Researcher: A lysine juts from a loop between helices on the target, ribosomal protein uL22 from Carboxydothermus hydrogenoformans, and our nanobody sits over it.

The target is: MEARAVAKYIRISPRKARQVIDLIRGKDVEEALAILRYTPKKASYFIEKVLRSAIANAENNHDMSKENLYVAKAYVDQGPTLKRYNPRAQGRVDLWRVRTSHITIVVAERKEG

The starting nanobody, numbered sequentially rather than by an antibody scheme, is: EVQLVESGGGLVQPGGSLTLSCAASGSISSFIRMAWYRQAPGKKRELVAGIIGNGTPYYMDSVKGRFTISRDNAKNSVYLQMNSLRAEDTAVYYCTASRLSPNRRSETDYWGQGTLVTVSS

Co-folded model of the target and the binder:
């Protein structure tokens, strides 16, 4: 029995998001939340939101207890690269590429016990 | 193959202090995180504190401000300084460490056998 949440089109590069999500894979959700609170990176905010959504889905849709949940799967897929145009010099604009990420978190109950 | 060995547990009075040590049989620089868990009689195992690979510590609210986690890469050891101990801190304390697989899709967790901390008048 698993519960999942996905956030798509997050404006963080997949590399930066993976650095944070790797810290929480396989951990009890309480440890994962603590890691994210103490990791002062932009990705931590978004990954925490996805994790909290997965926990809420587990509690509301499957009647699971937060105390028994762990991060069964956690991964980042590359989203589309967005293009931005910024003024720089008189009559010129620069092209910026903004990478996006899709963040997926799956929580499950411990089966052993 | 990595082994974790905890030490430093014992009997202490409320308000006292203890330092727990966790020695690893190999380099700790390869772990993405190390942590302390504890389990009191009749209760489920719970997180206490941890430290991630870049040195950033994290704490549960119940111990924040009283406990300090640190590491010494040269000694392949992680320490938990426990101050202002209370009866509810009585538990077996376990050291744990996590390493990512080469493909970064999974991790291996290592656990020590535990060290008993008793806080009693």
């Amino acid at each position: 029995m698993e519960a999942r949440a996905v956030a798509k089109y997050i404006r963080i590069s997949p590399r930066k998001a993976r650095q944070v999500i790797d810290l929480i894979r396989g951990k009890d959700v309480e440890e994962a939340l603590a890691i994210l609170r103490y990791t002062p990176k932009k990705a931590s905010y978004f990954i925490e939101k996805v994790l909290r959504s997965a926990i809420a889905n587990a509690e509301n849709n499957h009647d699971m207890s937060k105390e028994n949940l762990y991060v069964a799967k956690a991964y980042v897929d590359q989203g589309p690269t967005l293009k931005r145009y910024n003024p720089r010099a008189q009559g010129r604009v620069d092209l910026w590429r903004v990478r996006t990420s899709h963040i997926t978190i799956v929580v499950a109950e411990r089966k052993e016990g | 193959e990595v082994q974790l060995v905890e030490s430093g547990g014992g009997l202490v009075q409320p308000g006292g202090s203890l330092t727990l040590s966790c020695a690893a049989s190999g380099s700790i620089s390869s772990f993405i995180r190390m942590a302390w868990y504890r389990q009191a009689p009749g209760k489920k195992r719970e997180l206490v504190a941890g430290i991630i690979g870049n040195g950033t510590p994290y704490y549960m609210d119940s111990v924040k401000g009283r406990f300090t986690i640190s590491r010494d890469n040269a000694k392949n050891s992680v320490y938990l300084q426990m101050n202002s101990l209370r009866a509810e801190d009585t538990a077996v304390y376990y050291c744990t460490a996590s390493r990512l697989s080469p493909n970064r899709r999974s991790e291996t967790d290592y656990w020590g056998q535990g060290t008993l901390v008793t806080v009693s008048s």

Modeller: That is target Lys27. All structures and binding outcomes here are computed estimates, not measurements.

Researcher: The first candidate pairs Ile32Tyr in CDR1 with Arg104Gly in CDR3. Ile32 grazes target Asp22 and Leu23, while Arg104 salt-bridges Asp22 and hydrogen-bonds to the target's Arg25 backbone. Is this a poorer binder?

Modeller: Yes, it is predicted to be far poorer, with no reliable pose. Losing the arginine's bonds may matter, but this pair cannot separate the two mutations.

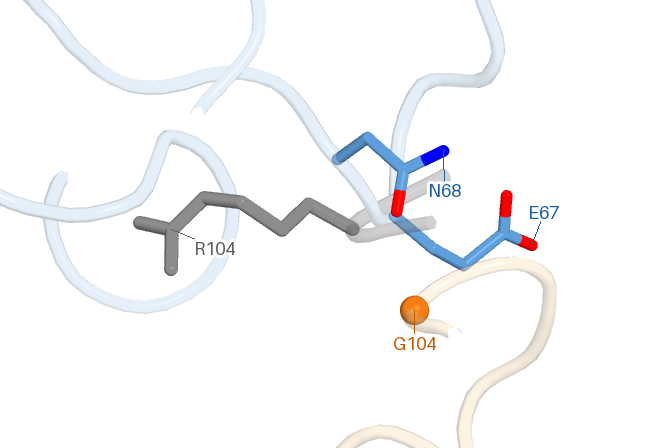
Arg104Gly with target Glu67 and Asn68, the old binder overlaid on the new pose; old side chains are gray, new ones orange and target residues blue. Each close-up shows one of several predicted models, with close polar atoms joined by dashes; the text goes by what most predictions agree on, which may be fewer bonds.

Researcher: Next come Arg33Glu and, in CDR2, Ile52Trp. Arg33 rests against target Lys27 and bonds to the Leu23 and Arg25 backbones; Ile52 contacts target Leu23 and Ile35. Does this candidate hold on more tightly?

Modeller: Seemingly not; its predicted grip loosens greatly, and its placement is uncertain. Glutamate may repel target Glu31, or tryptophan may crowd the hydrophobic patch.

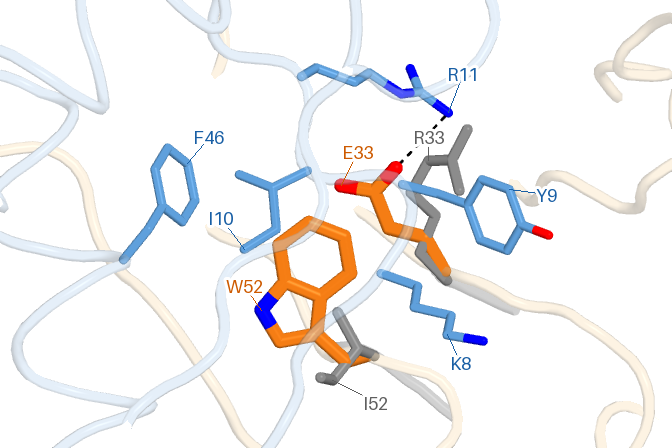
Ile52Trp and Arg33Glu in overlay, with target Tyr9, Ile10, Arg11 and Phe46.

Researcher: In CDR3, Leu100 leans on target Asp22, and Glu107 bonds to the target's Gly26 backbone. Would Leu100Tyr with Glu107Ser help or hurt?

Modeller: Hurt, by prediction. Both new residues only brush the target, the pose shifts, and binder Lys44 loses its bond to target Asn68. Those losses may outweigh some new packing elsewhere.

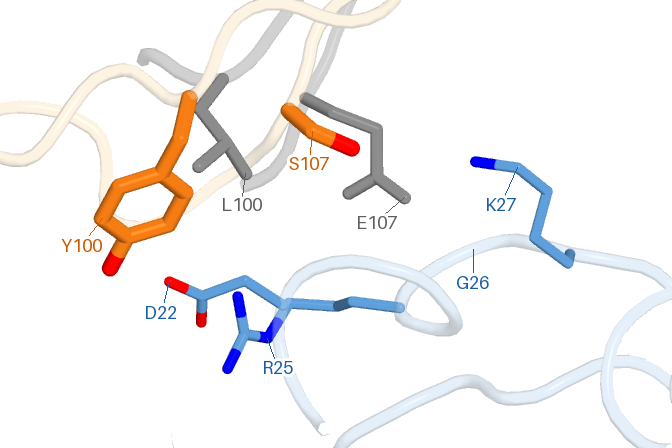
Glu107Ser and Leu100Tyr with target Asp22, Arg25, Gly26 and Lys27.

Researcher: Is Ile52Leu alone, at the contact with target Leu23 and Ile35, bad news for binding?

Modeller: No, the predicted news is neutral, so the baseline stays. Leucine keeps both contacts, presumably because it is similarly sized and hydrophobic.

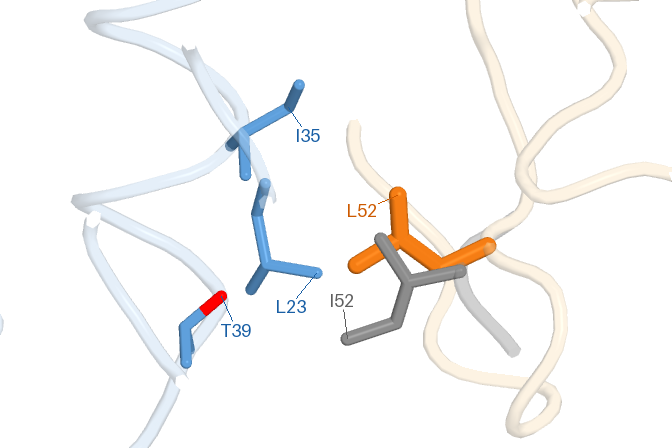
Ile52Leu with target Leu23, Ile35 and Thr39.

Researcher: Arg33Trp replaces the arginine bonded to the target backbone, and Leu100Lys the leucine against target Asp22. Is this combination a poorer binder?

Modeller: Yes, far poorer in the prediction. No trustworthy pose emerges, so contacts cannot explain it, though tryptophan's bulk is one suspect.

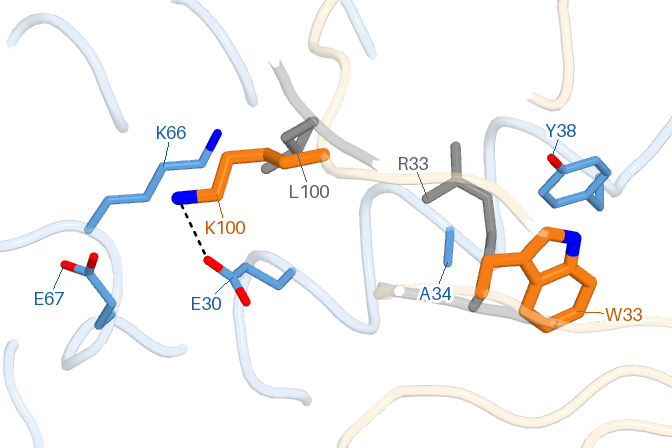
Arg33Trp and Leu100Lys in overlay, with target Glu30, Ala34, Tyr38 and Glu67.

Researcher: Arg33Leu with Glu107Arg changes the residues bonded to the target backbone at Leu23, Arg25 and Gly26. Is the hold tighter?

Modeller: Seemingly not; the modelled grip stays similar, and the baseline stands. Leu33 still touches target Lys27, and Arg107 bonds to the Arg25 and Gly26 backbones. That perhaps offsets the lost bonds, including binder Tyr58's to target Glu31.

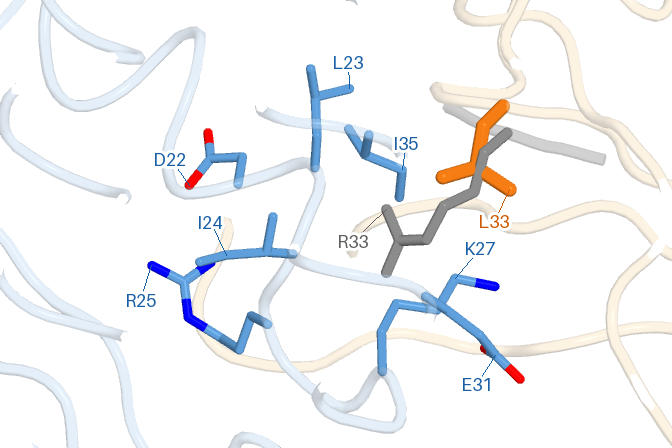
Arg33Leu with target Leu23, Arg25, Lys27 and Glu31.

Researcher: Arg105 in CDR3 hardly reaches target Arg25. Would Arg105Trp help or hurt?

Modeller: It is predicted to hurt badly, leaving no dependable pose. So faint a contact doesn't explain that; the loop's shape may be involved.

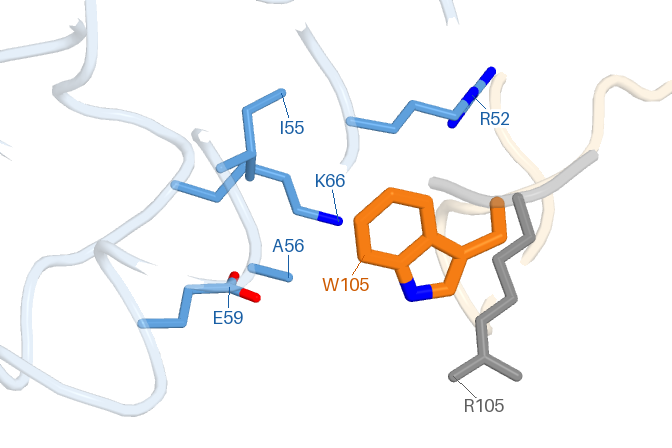
Arg105Trp in overlay, with target Arg52, Ile55, Ala56 and Glu59.

Researcher: Now Ile52Leu comes with Glu107Thr, altering the contacts with target Leu23 and Ile35 and with the Gly26 backbone. Is that bad news?

Modeller: No, good news: predicted binding rises, and both mutations enter the baseline. Leu52 keeps its packing, while Thr107 only skims target Arg25 and Lys27. Since Ile52Leu alone is neutral, threonine seems responsible, alone or with leucine, but the contacts don't show why.

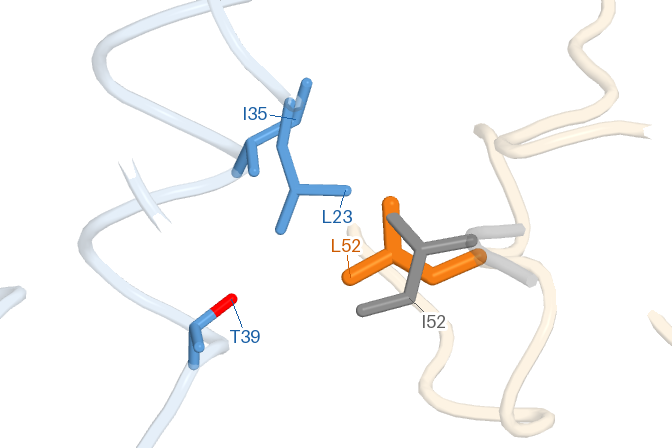
Ile52Leu with target Leu23, Ile35 and Thr39.

Researcher: Gly53Asn and Asn54Asp change CDR2 residues with no lasting target contact. Does the pair make a poorer binder?

Modeller: Yes, predicted binding falls below the baseline. Neither new residue engages the target, but binder Arg33 trades the baseline's salt bridge with target Glu31 for its earlier backbone bonds. An indirect effect of loop shape is plausible.

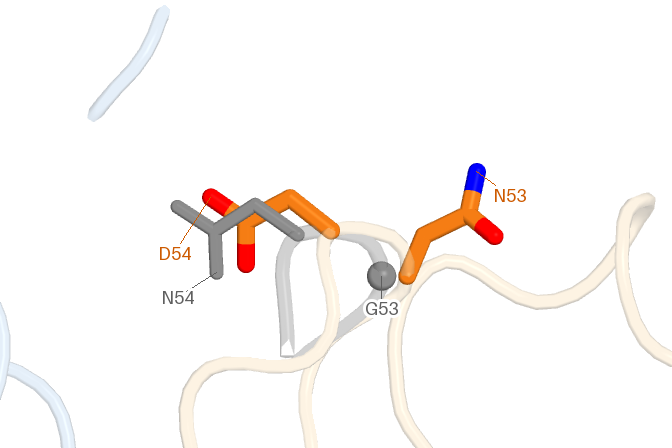
Gly53Asn and Asn54Asp, with no target residue near enough to draw.

Researcher: Binder Tyr59 lies against target Tyr38, and Arg104 currently bonds to the target's Arg25 backbone. Does Tyr59Met with Arg104Gln hold on more tightly?

Modeller: Seemingly not; the computed grip loosens. Met59 scarcely meets Tyr38, and Gln104 has no steady partner. Either loss could be responsible.

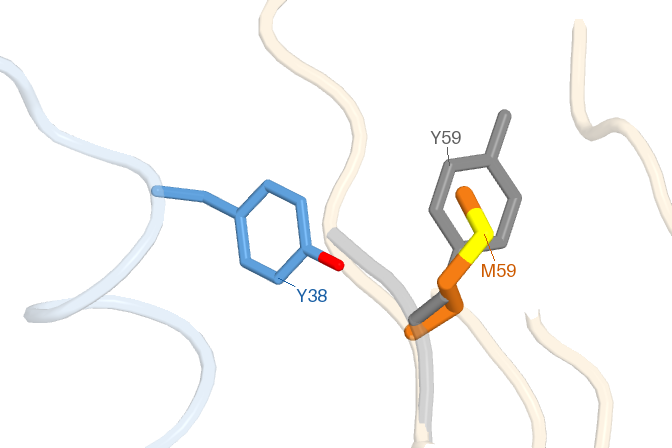
Tyr59Met with target Tyr38.

Researcher: Ile32 still only grazes target Asp22 and Leu23. Would Ile32Tyr by itself help or hurt?

Modeller: Help slightly, by prediction, and it joins the baseline. Tyr32 nestles against target Leu23 and hydrogen-bonds to its backbone and to Lys27, which also gains a salt bridge from binder Asp109. Tyrosine's reach and hydroxyl probably suit this partly polar spot. That casts suspicion on Arg104Gly in the first candidate, although the baselines differ.

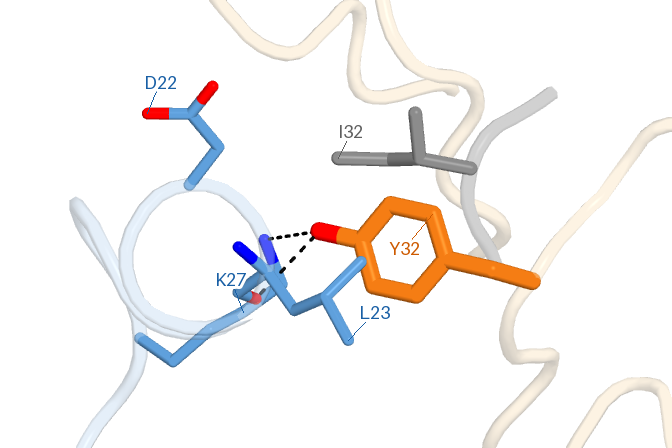
Ile32Tyr with target Asp22, Leu23 and Lys27.

Researcher: Tyr32Asn replaces that partner of target Leu23 and Lys27, while Ala35Arg replaces a residue just brushing target Glu31. Is the pair bad news?

Modeller: Yes, predicted binding suffers severely, with no credible pose. Asparagine may be too short, or arginine too large for alanine's space.

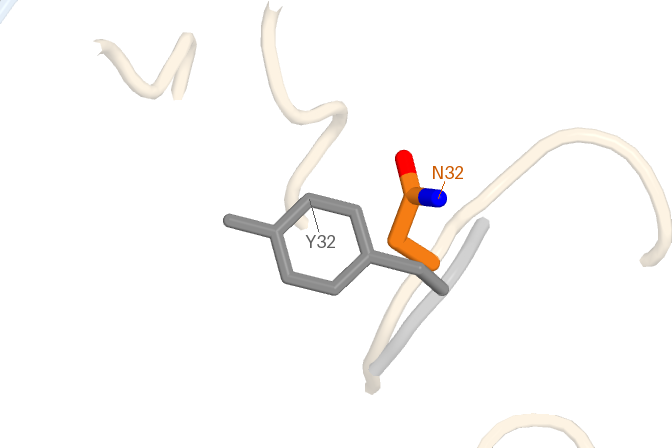
Tyr32Asn in overlay, with no target residue near enough to draw.

Researcher: Binder Thr56 contacts target Tyr38, and Asp109 has that bridge to target Lys27. Is Thr56Val with Asp109Tyr a poorer binder?

Modeller: No, it is predicted to be slightly better, and both carry forward. Val56 hardly touches Tyr38, but Tyr109 covers target Gly26 and bonds to its backbone. Binder Leu100 and Thr107 gain contacts with target Arg25, while Tyr32 loses its packing on target Leu23 and, like binder Ser98, its bond to Lys27. Glycine's exposed backbone may suit a flat ring, though neither mutation is isolated.

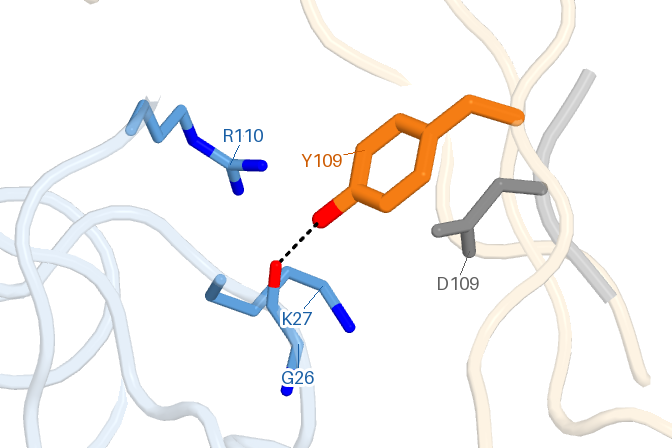
Asp109Tyr with target Gly26, Lys27 and Arg110.

Researcher: In this baseline, Arg104 bridges to target Asp22 and bonds to the Arg25 backbone. Does Arg104Trp tighten the hold?

Modeller: Seemingly not; the predicted grip weakens sharply, and no pose is convincing. Tryptophan cannot form the salt bridge, and its bulk may disturb CDR3.

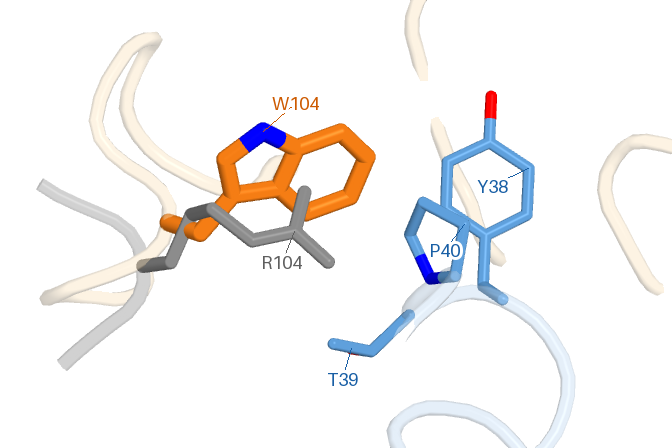
Arg104Trp in overlay, with target Tyr38, Thr39 and Pro40.

Researcher: Which design is best overall?

Modeller: The one carrying Ile32Tyr, Ile52Leu, Thr56Val, Glu107Thr and Asp109Tyr. It is predicted to bind far better than the start, with a confidently modelled interface.

Its sequence is: EVQLVESGGGLVQPGGSLTLSCAASGSISSFYRMAWYRQAPGKKRELVAGILGNGVPYYMDSVKGRFTISRDNAKNSVYLQMNSLRAEDTAVYYCTASRLSPNRRSTTYYWGQGTLVTVSS

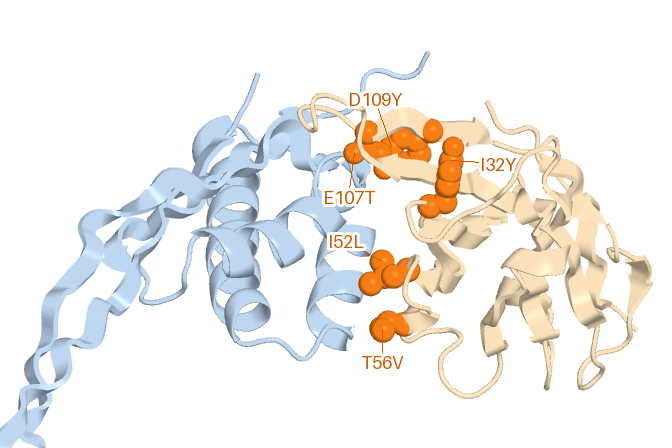
The final complex, with the target pale blue, the binder pale orange and side chains that differ from the start as orange spheres.

Researcher: What does this target want from a binder?

Modeller: On the target's helices, the predictions favor aromatic and medium hydrophobic side chains: binder Leu52 on Leu23, binder Tyr58 across Glu31, Ala34, Ile35 and Tyr38, and binder Tyr59 on Tyr38. Binder Arg33 and Tyr37 give target Glu31 polar partners.

Around the Lys27 loop, they favor bonds to the target backbone from binder Tyr32, Arg104, Thr107 and Tyr109, with Leu100 packed alongside; a salt bridge to Lys27 itself appears dispensable. They also favor keeping binder Arg104, which pairs with target Asp22, since every candidate replacing it fares worse. They disfavor tryptophan at binder positions 104 and 105, and possibly at 33 and 52, where it appears only in paired mutations. Even binder residues with little or no contact, such as Ala35, Gly53 and Asn54, warrant caution.